# Editing a minibinder against ribosomal protein uS8c

The target is small ribosomal subunit protein uS8c from Mesangiospermae.

Target sequence: MRAPEAANTPLRLVTKGLGLYGKVTMVRVSVLNDALKSMYNAEKRGKRQVMIRPSSKVIIKFLMVMQKHGYIGEFEYVDDHRSGKIVVELNGRLNKCGVISPRFDVGVKEIEGWTARLLPSRQFGYIVLTTSAGIMDHEEARRKNVGGKVLGFFY

Starting minibinder: SKKELKELIKKEIRELIDEVKEDRDNSKEYMDDQYEDVKDDDPDDPDGKEIREQRKKNKREYKSIIKELEEFLEEVEEAEFV

Predicted complex (target, then binder):
């Protein structure tokens, strides 16, 4: 049973709106997860390209980190008059990628522990972090001496 | 004014619902395309099974959040701003 309307209706509505906004944000994290799963599956099946939809800033930045380290080829934004698409060239070097949930806080000193847990070795693979200075791999975060939250990994 | 504030809030909620519905439709098309890539494989193929389960999960999550947003819009519509 819903409570009767309170004298301070705007406060109750603000509180509920913030809760719903949080839920929408959580659903949007699954967009990146779907994209990374698609890339993993396409690479496993030997495809040379994969189409990612929708396009988002988070996805593009994640792809930029992967491309920087040579795990994917070129990628291109395609305007479909909706949320956009990205065509990614696959080069056979991507073994696995994924999102880490929940997004754990990681200080600079904790980065090495996370690499030991998530990556197959210290020499291969990257953890992608979201930091106050942007989305970056764990090596860049260490160089910039910033911490953040774990977003995902690839190797 | 209070009436102007109420209408602004309703507009923001409607816009958010539209965005989430677009996300839902894009997700559905995307998952359908992924399934087409694997549908002729072994029916016990773990990749195909995972795609089907993710498709179901995404459908449920979008349905749930859209319903909650639409109910919230009705709540705002019925609310008296004092």
């Amino acid at each position: 049973m819903r409570a009767p309307e309170a004298a301070n209706t705007p406060l109750r509505l603000v509180t509920k709106g913030l809760g719903l906004y949080g839920k929408v944000t959580m659903v949007r994290v699954s967009v990146l997860n779907d994209a990374l799963k698609s890339m993993y599956n396409a690479e496993k099946r030997g495809k040379r390209q994969v189409m990612i939809r929708p396009s988002s800033k988070v996805i593009i930045k994640f792809l930029m980190v992967m491309q920087k380290h040579g795990y994917i080829g070129e990628f291109e934004y395609v305007d479909d008059h909706r949320s956009g698409k990205i065509v990614v060239e696959l080069n056979g070097r991507l073994n696995k990628c994924g999102v880490i949930s929940p997004r754990f806080d990681v200080g600079v000193k904790e980065i090495e522990g996370w690499t030991a847990r998530l990556l197959p070795s210290r020499q291969f693979g990257y953890i992608v972090l979201t930091t106050s200075a942007g989305i970056m791999d764990h090596e860049e975060a260490r160089r910039k001496n910033v911490g953040g939250k774990v977003l995902g990994f690839f190797y | 004014s209070k009436k102007e504030l109420k209408e602004l809030i309703k507009k923001e909620i409607r816009e958010l619902i539209d965005e989430v519905k677009e996300d839902r439709d894009n997700s559905k098309e995307y998952m359908d395309d992924q399934y087409e890539d694997v549908k002729d494989d072994d029916p016990d193929d773990p990749d195909g099974k995972e795609i089907r389960e993710q498709r179901k999960k995404n459908k449920r999550e979008y349905k749930s959040i859209i319903k909650e947003l639409e109910e919230f819009l009705e709540e705002v519509e019925e609310a008296e701003f004092v």

All structures and binding effects here are computed rather than measured, and they may be mistaken.

Variant 1. With E50D, the modelled interface is about as good as that of the starting design, which is kept. The edit shortens an acidic side chain in the binder's second helix, and aspartate still forms the salt bridge to target Lys37. Binder Gln54 loses its hydrogen bond to that lysine at no evident cost.

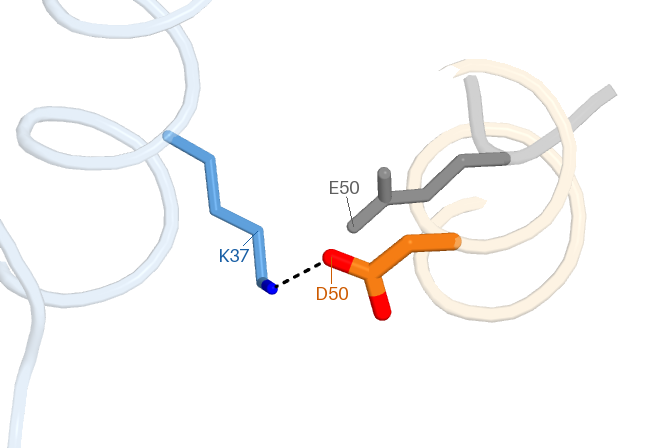
The E50D edit beside target Lys37, with the old side chain in gray, the new one in orange and target residues in blue. These views use one predicted model apiece and draw its polar contacts as dashes; the text goes by what most predictions agree on, which may be fewer bonds.

Variant 2. L69V and E75K are made together in the second helix, and the modelled interface deteriorates. Binder Leu69 lies against target Leu20 and Val24, while Glu75 pairs with target Arg12 and Lys16. Valine has less reach and lysine would face like charges, so either could be responsible. The variant cannot be placed reliably on the target and is dropped.

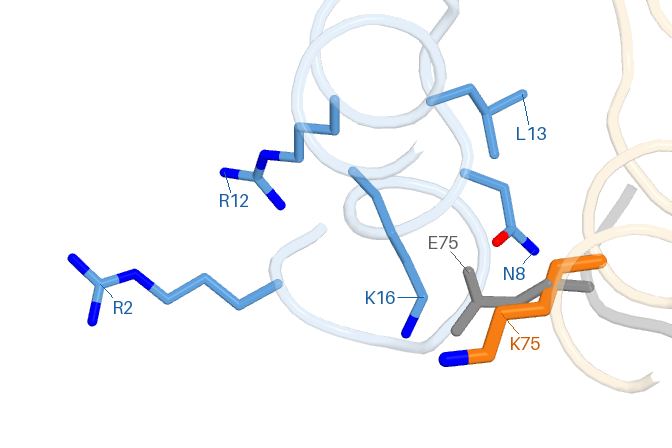
E75K with target Arg2, Asn8, Arg12, Leu13 and Lys16.

Variant 3. E19K, in the first helix, leaves the modelled interface essentially unchanged and is not adopted. The salt bridge from binder Glu19 to target Arg28 disappears, and the lysine only grazes the arginine. Since even a charge reversal is tolerated, this pair probably contributes little.

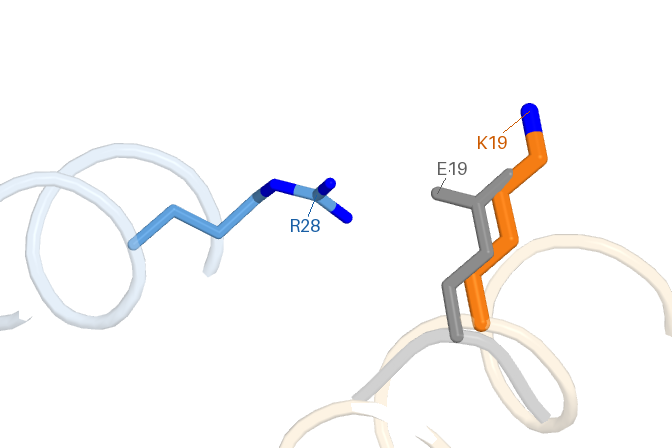
E19K with target Arg28.

Variant 4. Combining L16K with F72P makes the modelled interface deteriorate sharply, and both are discarded. In the starting design, binder Leu16 touches target Val24, and Phe72 covers target Leu13, Lys16, Gly17 and Leu20. No dependable pose emerges for the variant. Lysine brings charge to a nonpolar contact, while proline removes the aromatic ring and may distort the second helix.

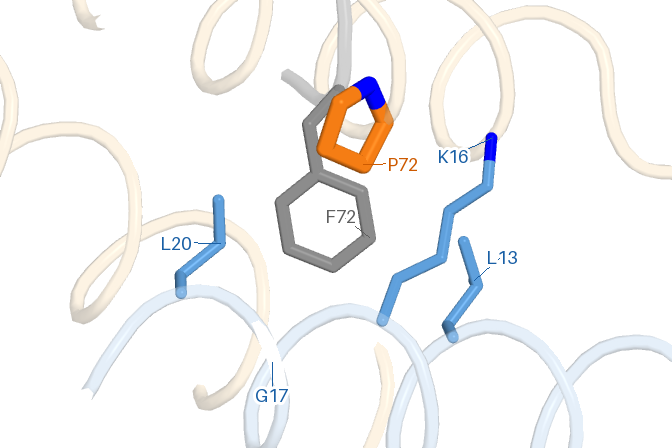
F72P with target Leu13, Lys16, Gly17 and Leu20.

Variant 5. After D41L, the modelled interface holds level, so the starting design stands. Asp41, in the loop between the binder's helices, forms a salt bridge with target Arg45, whereas leucine finds no lasting partner. The bridge appears dispensable, perhaps because binder Asp47 also pairs with that arginine.

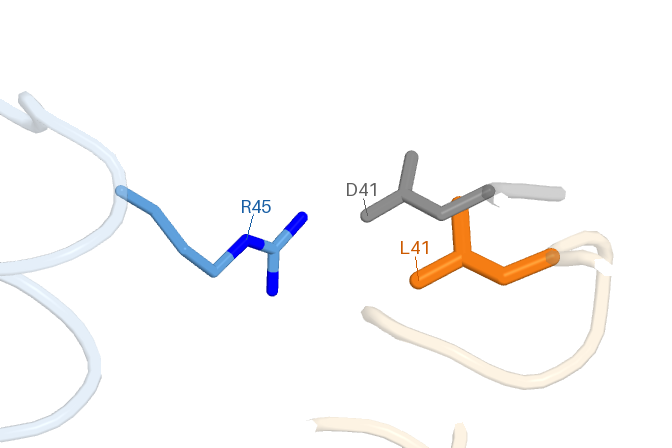
D41L with target Arg45.

Variant 6. V38M and L69H come next, and the modelled interface deteriorates greatly. Binder Val38 rests against target Arg45, and Leu69 against target Leu20 and Val24. A polar histidine plausibly suits that hydrophobic patch poorly, but the variant's pose is uncertain and the methionine may share the blame. Neither edit is kept.

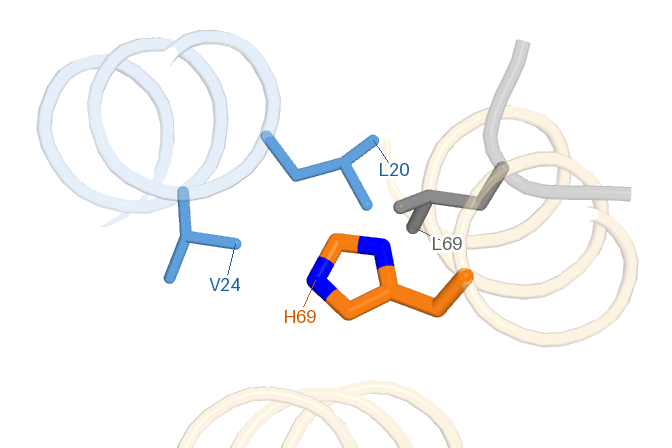
L69H with target Leu20 and Val24.

Variant 7. Under Q34R and F72M, the modelled interface deteriorates steeply, and the pair is set aside. Binder Gln34 hydrogen-bonds to target Ser38, in a region rich in basic residues that might repel arginine. Methionine replaces the broad ring of binder Phe72 with a flexible chain. With no trustworthy pose, both explanations remain conjecture.

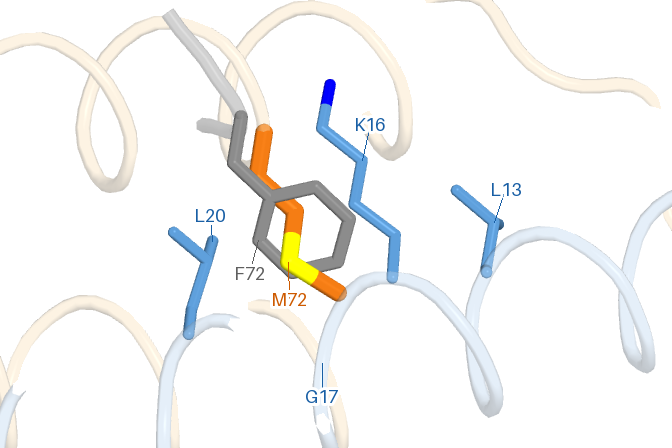
F72M with target Leu13, Lys16, Gly17 and Leu20.

Variant 8. When D23Y accompanies E68W, the modelled interface deteriorates, and the starting design is retained. Bulky aromatics replace two salt-bridging residues: binder Asp23, paired with target Arg28, and binder Glu68, paired with target Lys23 and lying against Leu20. Lost charge pairing or crowding could be the cause, but the variant's placement is too uncertain to tell.

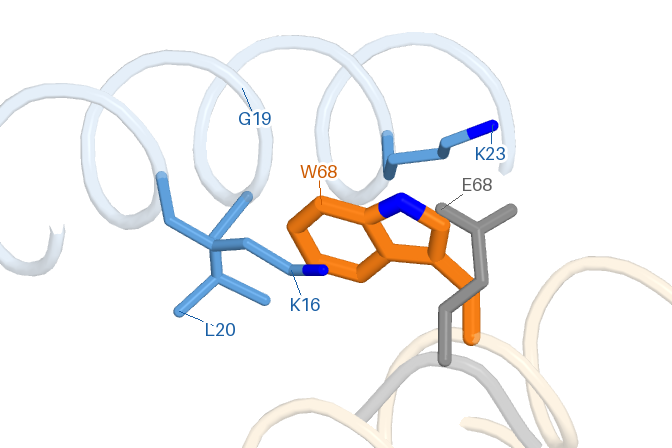
E68W with target Lys16, Gly19, Leu20 and Lys23.

Variant 9. D23L and N26Y are made in the first helix, and the modelled interface improves greatly, making this the best design so far. Binder residue 23 trades its salt bridge with target Arg28 for nonpolar contact with target Val27. Binder Asn26 hydrogen-bonds to target Arg82 and Ser83, but the larger tyrosine spreads across target Arg53, Pro54, Asp80, Arg82, Ser83 and Lys85. It also hydrogen-bonds to Asp80, Arg82 and the backbone of Ser83 and Gly84. A ring bearing a hydroxyl seems well suited to these polar loops, although the gain belongs to both edits jointly.

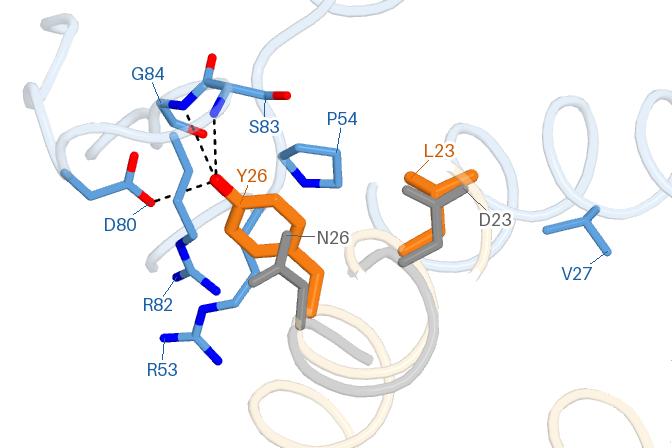
N26Y and D23L with target Val27, Arg53, Pro54, Asp80, Arg82, Ser83 and Gly84.

Variant 10. Adding V38W and F72L to the best design so far makes the modelled interface deteriorate, so neither stays. Binder Val38 now only skims target Arg45, and tryptophan gains no stable contact. Leucine at binder position 72 keeps target Lys16 and Leu20 but no longer reaches Leu13 or Gly17. The reduced coverage is a likely, though not isolated, cause.

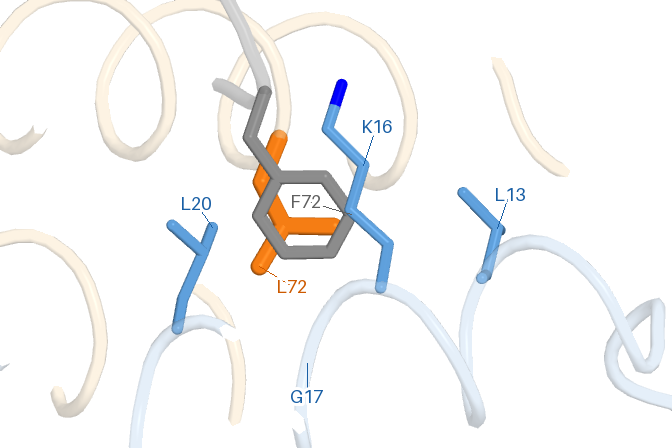
F72L with target Leu13, Lys16, Gly17 and Leu20.

Variant 11. With V20F and D33Q, the modelled interface deteriorates markedly, and both are rejected. Phenylalanine extends binder residue 20 from target Val24 to Val27, but binder Leu23 loses Val27 and Tyr26 loses its hydrogen bond to target Gly84. Neutral glutamine also gives up the salt bridge from binder Asp33 to target Arg53. The ring may disturb its neighbours, the lost charge may matter, or both.

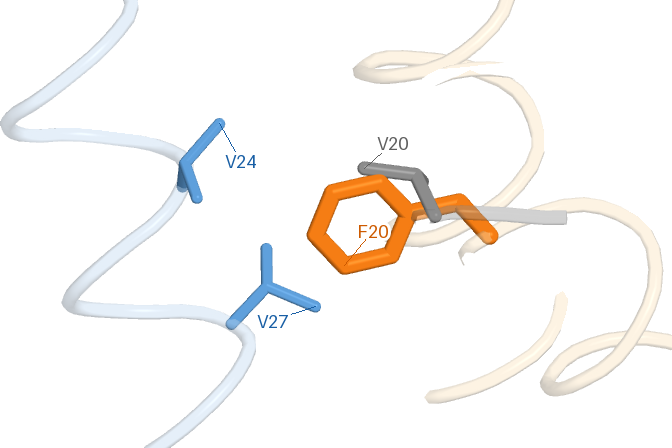
V20F with target Val24 and Val27.

Variant 12. Y30M is made alone; the modelled interface improves, and this becomes the best design so far. In variant 9, binder Tyr30 lies against target Asp34 and Ser38. Methionine keeps these and also reaches target Ala35, Ile52 and Arg53, suggesting that a flexible nonpolar chain fits better alongside binder Tyr26. Binder Gln54 and Asn58 regain hydrogen bonds to target Lys37 and Asp34, respectively, while contacts with target Lys85 and between binder Leu23 and target Val27 lapse.

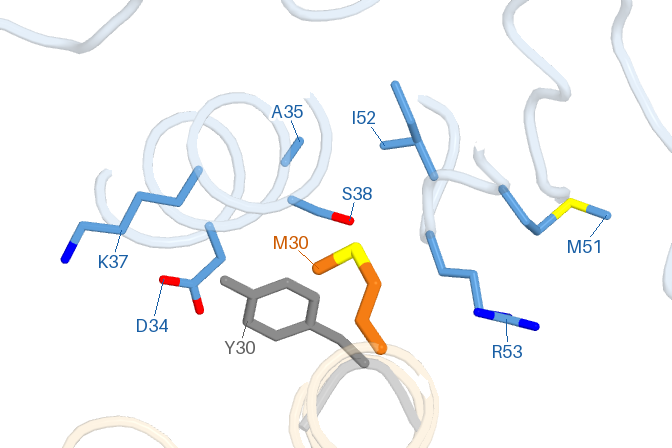
Y30M with target Asp34, Ala35, Lys37, Ser38, Met51, Ile52 and Arg53.

Variant 13. Y26F together with M30Y makes the modelled interface deteriorate strongly, and neither is carried forward. Binder Phe26 still touches target Arg53, Pro54 and Ser83, but all the hydrogen bonds of Tyr26 vanish. The restored binder Tyr30 keeps most of methionine's contacts. Reversing variant 12 presumably costs something, yet the size of the drop suggests that the hydroxyl at position 26 matters too.

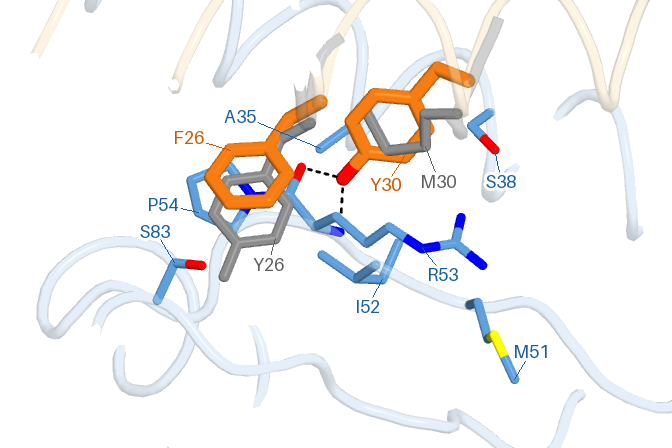
Y26F and M30Y with target Ala35, Ser38, Met51, Ile52, Arg53, Pro54 and Ser83.

Variant 14. Following I51T and F72V, the modelled interface deteriorates severely, and the edits are dropped. Both shrink side chains in the binder's second helix, where Ile51 touches target Asn41 and Phe72 spans the patch from target Leu13 to Leu20. No reliable pose is found. Every replacement of Phe72 so far accompanies a decline, though always alongside another edit.

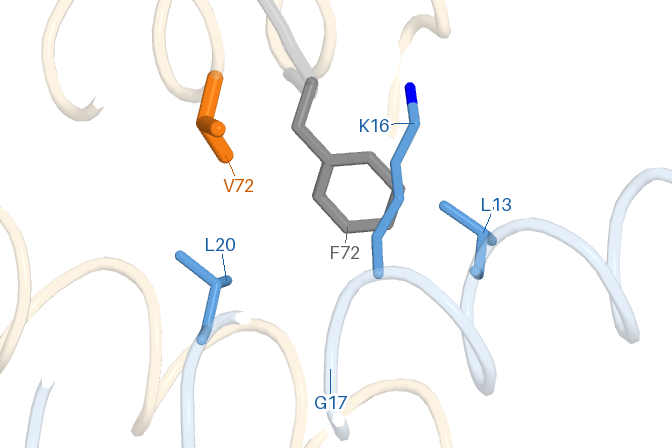
F72V with target Leu13, Lys16, Gly17 and Leu20.

Variant 15. L23E alone causes the modelled interface to deteriorate sharply, so leucine stays. In the best design so far, binder Leu23 nestles against target Val31 and Pro54. Glutamate instead forms a salt bridge with target Arg28, as the original aspartate does, while binder Tyr26 loses its hydrogen bond to target Arg82 and Met30 loses target Ile52. Nonpolar packing appears to be worth much more here than a charge pair.

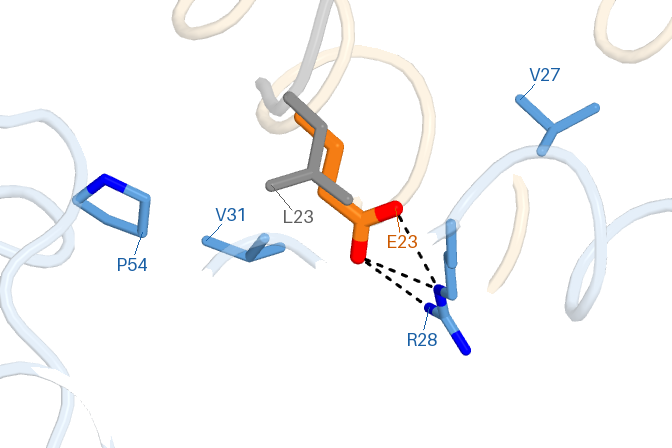
L23E with target Val27, Arg28, Val31 and Pro54.

Variant 16. With Y26D and M30Y, the modelled interface deteriorates heavily, and both are discarded. Binder Asp26 touches target Pro54, pairs with Arg82 and hydrogen-bonds to Ser83, but covers much less of the loops than tyrosine. Binder Tyr30 hydrogen-bonds to target Ser38 and the backbone of Asp34, yet misses Ala35 and Ile52. The new polar contacts apparently cannot make up for the lost packing.

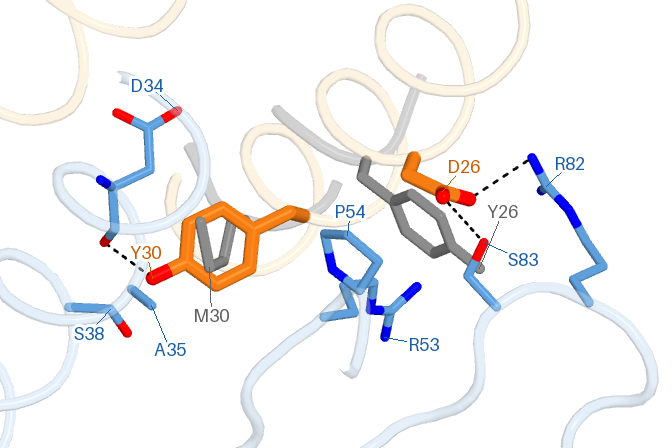
Y26D and M30Y with target Asp34, Ala35, Ser38, Arg53, Pro54, Arg82 and Ser83.

Variant 17. I65V makes no appreciable difference to the modelled interface and is not adopted. In the second helix, binder Ile65 leans on target Lys23, whereas the shorter valine only brushes target Val24 and Val27. Binder Glu68 picks up packing against Lys23, which may compensate.

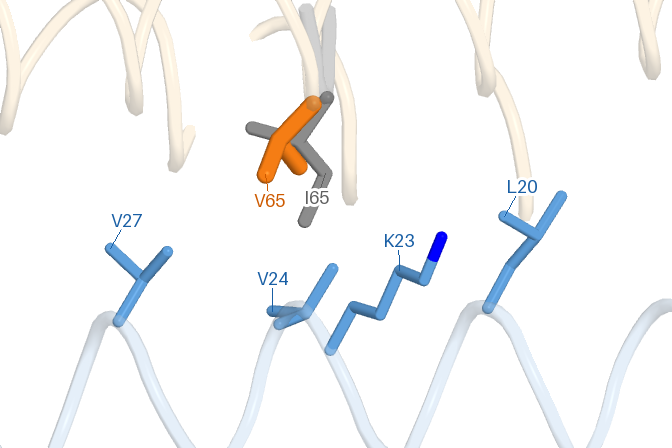
I65V with target Leu20, Lys23, Val24 and Val27.

Variant 18. With Q34M, the modelled interface stays much the same, and glutamine is retained. Binder Gln34 touches target Ser38 and hydrogen-bonds to Asn41. Methionine lies against both, while binder Asp37 gains a hydrogen bond to Asn41. A side chain of similar length seems sufficient here, polar or not.

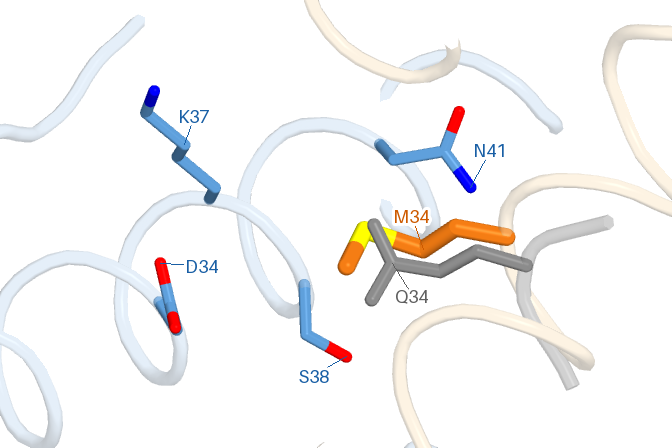
Q34M with target Asp34, Lys37, Ser38 and Asn41.

The best design overall is variant 12, carrying D23L, N26Y and Y30M. Its modelled interface is greatly improved over the start and is predicted with confidence.

Final sequence: SKKELKELIKKEIRELIDEVKELRDYSKEMMDDQYEDVKDDDPDDPDGKEIREQRKKNKREYKSIIKELEEFLEEVEEAEFV

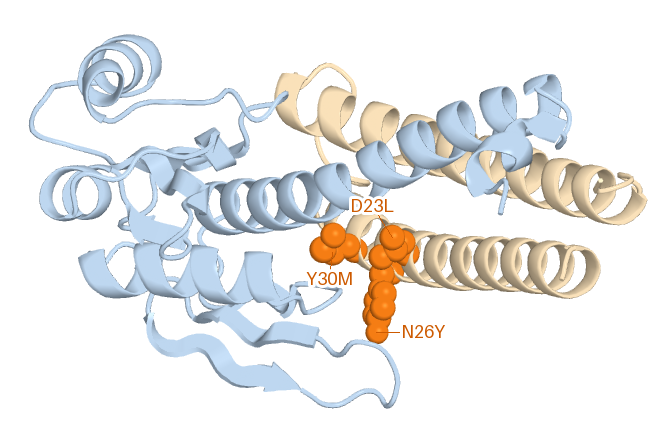
The final complex, with the target in pale blue, the binder in pale orange and side chains that differ from the start as orange spheres.

For this target, the predictions favor a closely packed cluster on the binder's first helix. Position 23 prefers leucine to an acid, against target Val31 and Pro54. Position 26 favors tyrosine, which both packs against and hydrogen-bonds to the target loop from Asp80 to Gly84. Position 30 favors methionine, reaching target Ala35 and Ile52.

On the second helix, the predictions support keeping Phe72 and Leu69 over the target surface from Leu13 to Val24, and keeping the binder's acids at 33, 68 and 75 opposite basic target residues, though this evidence comes only from paired edits. Binder positions 19, 34, 41, 50 and 65 tolerate the single edits tried. The changes to avoid are those that shrink the main packing residues or exchange their contacts for a salt bridge.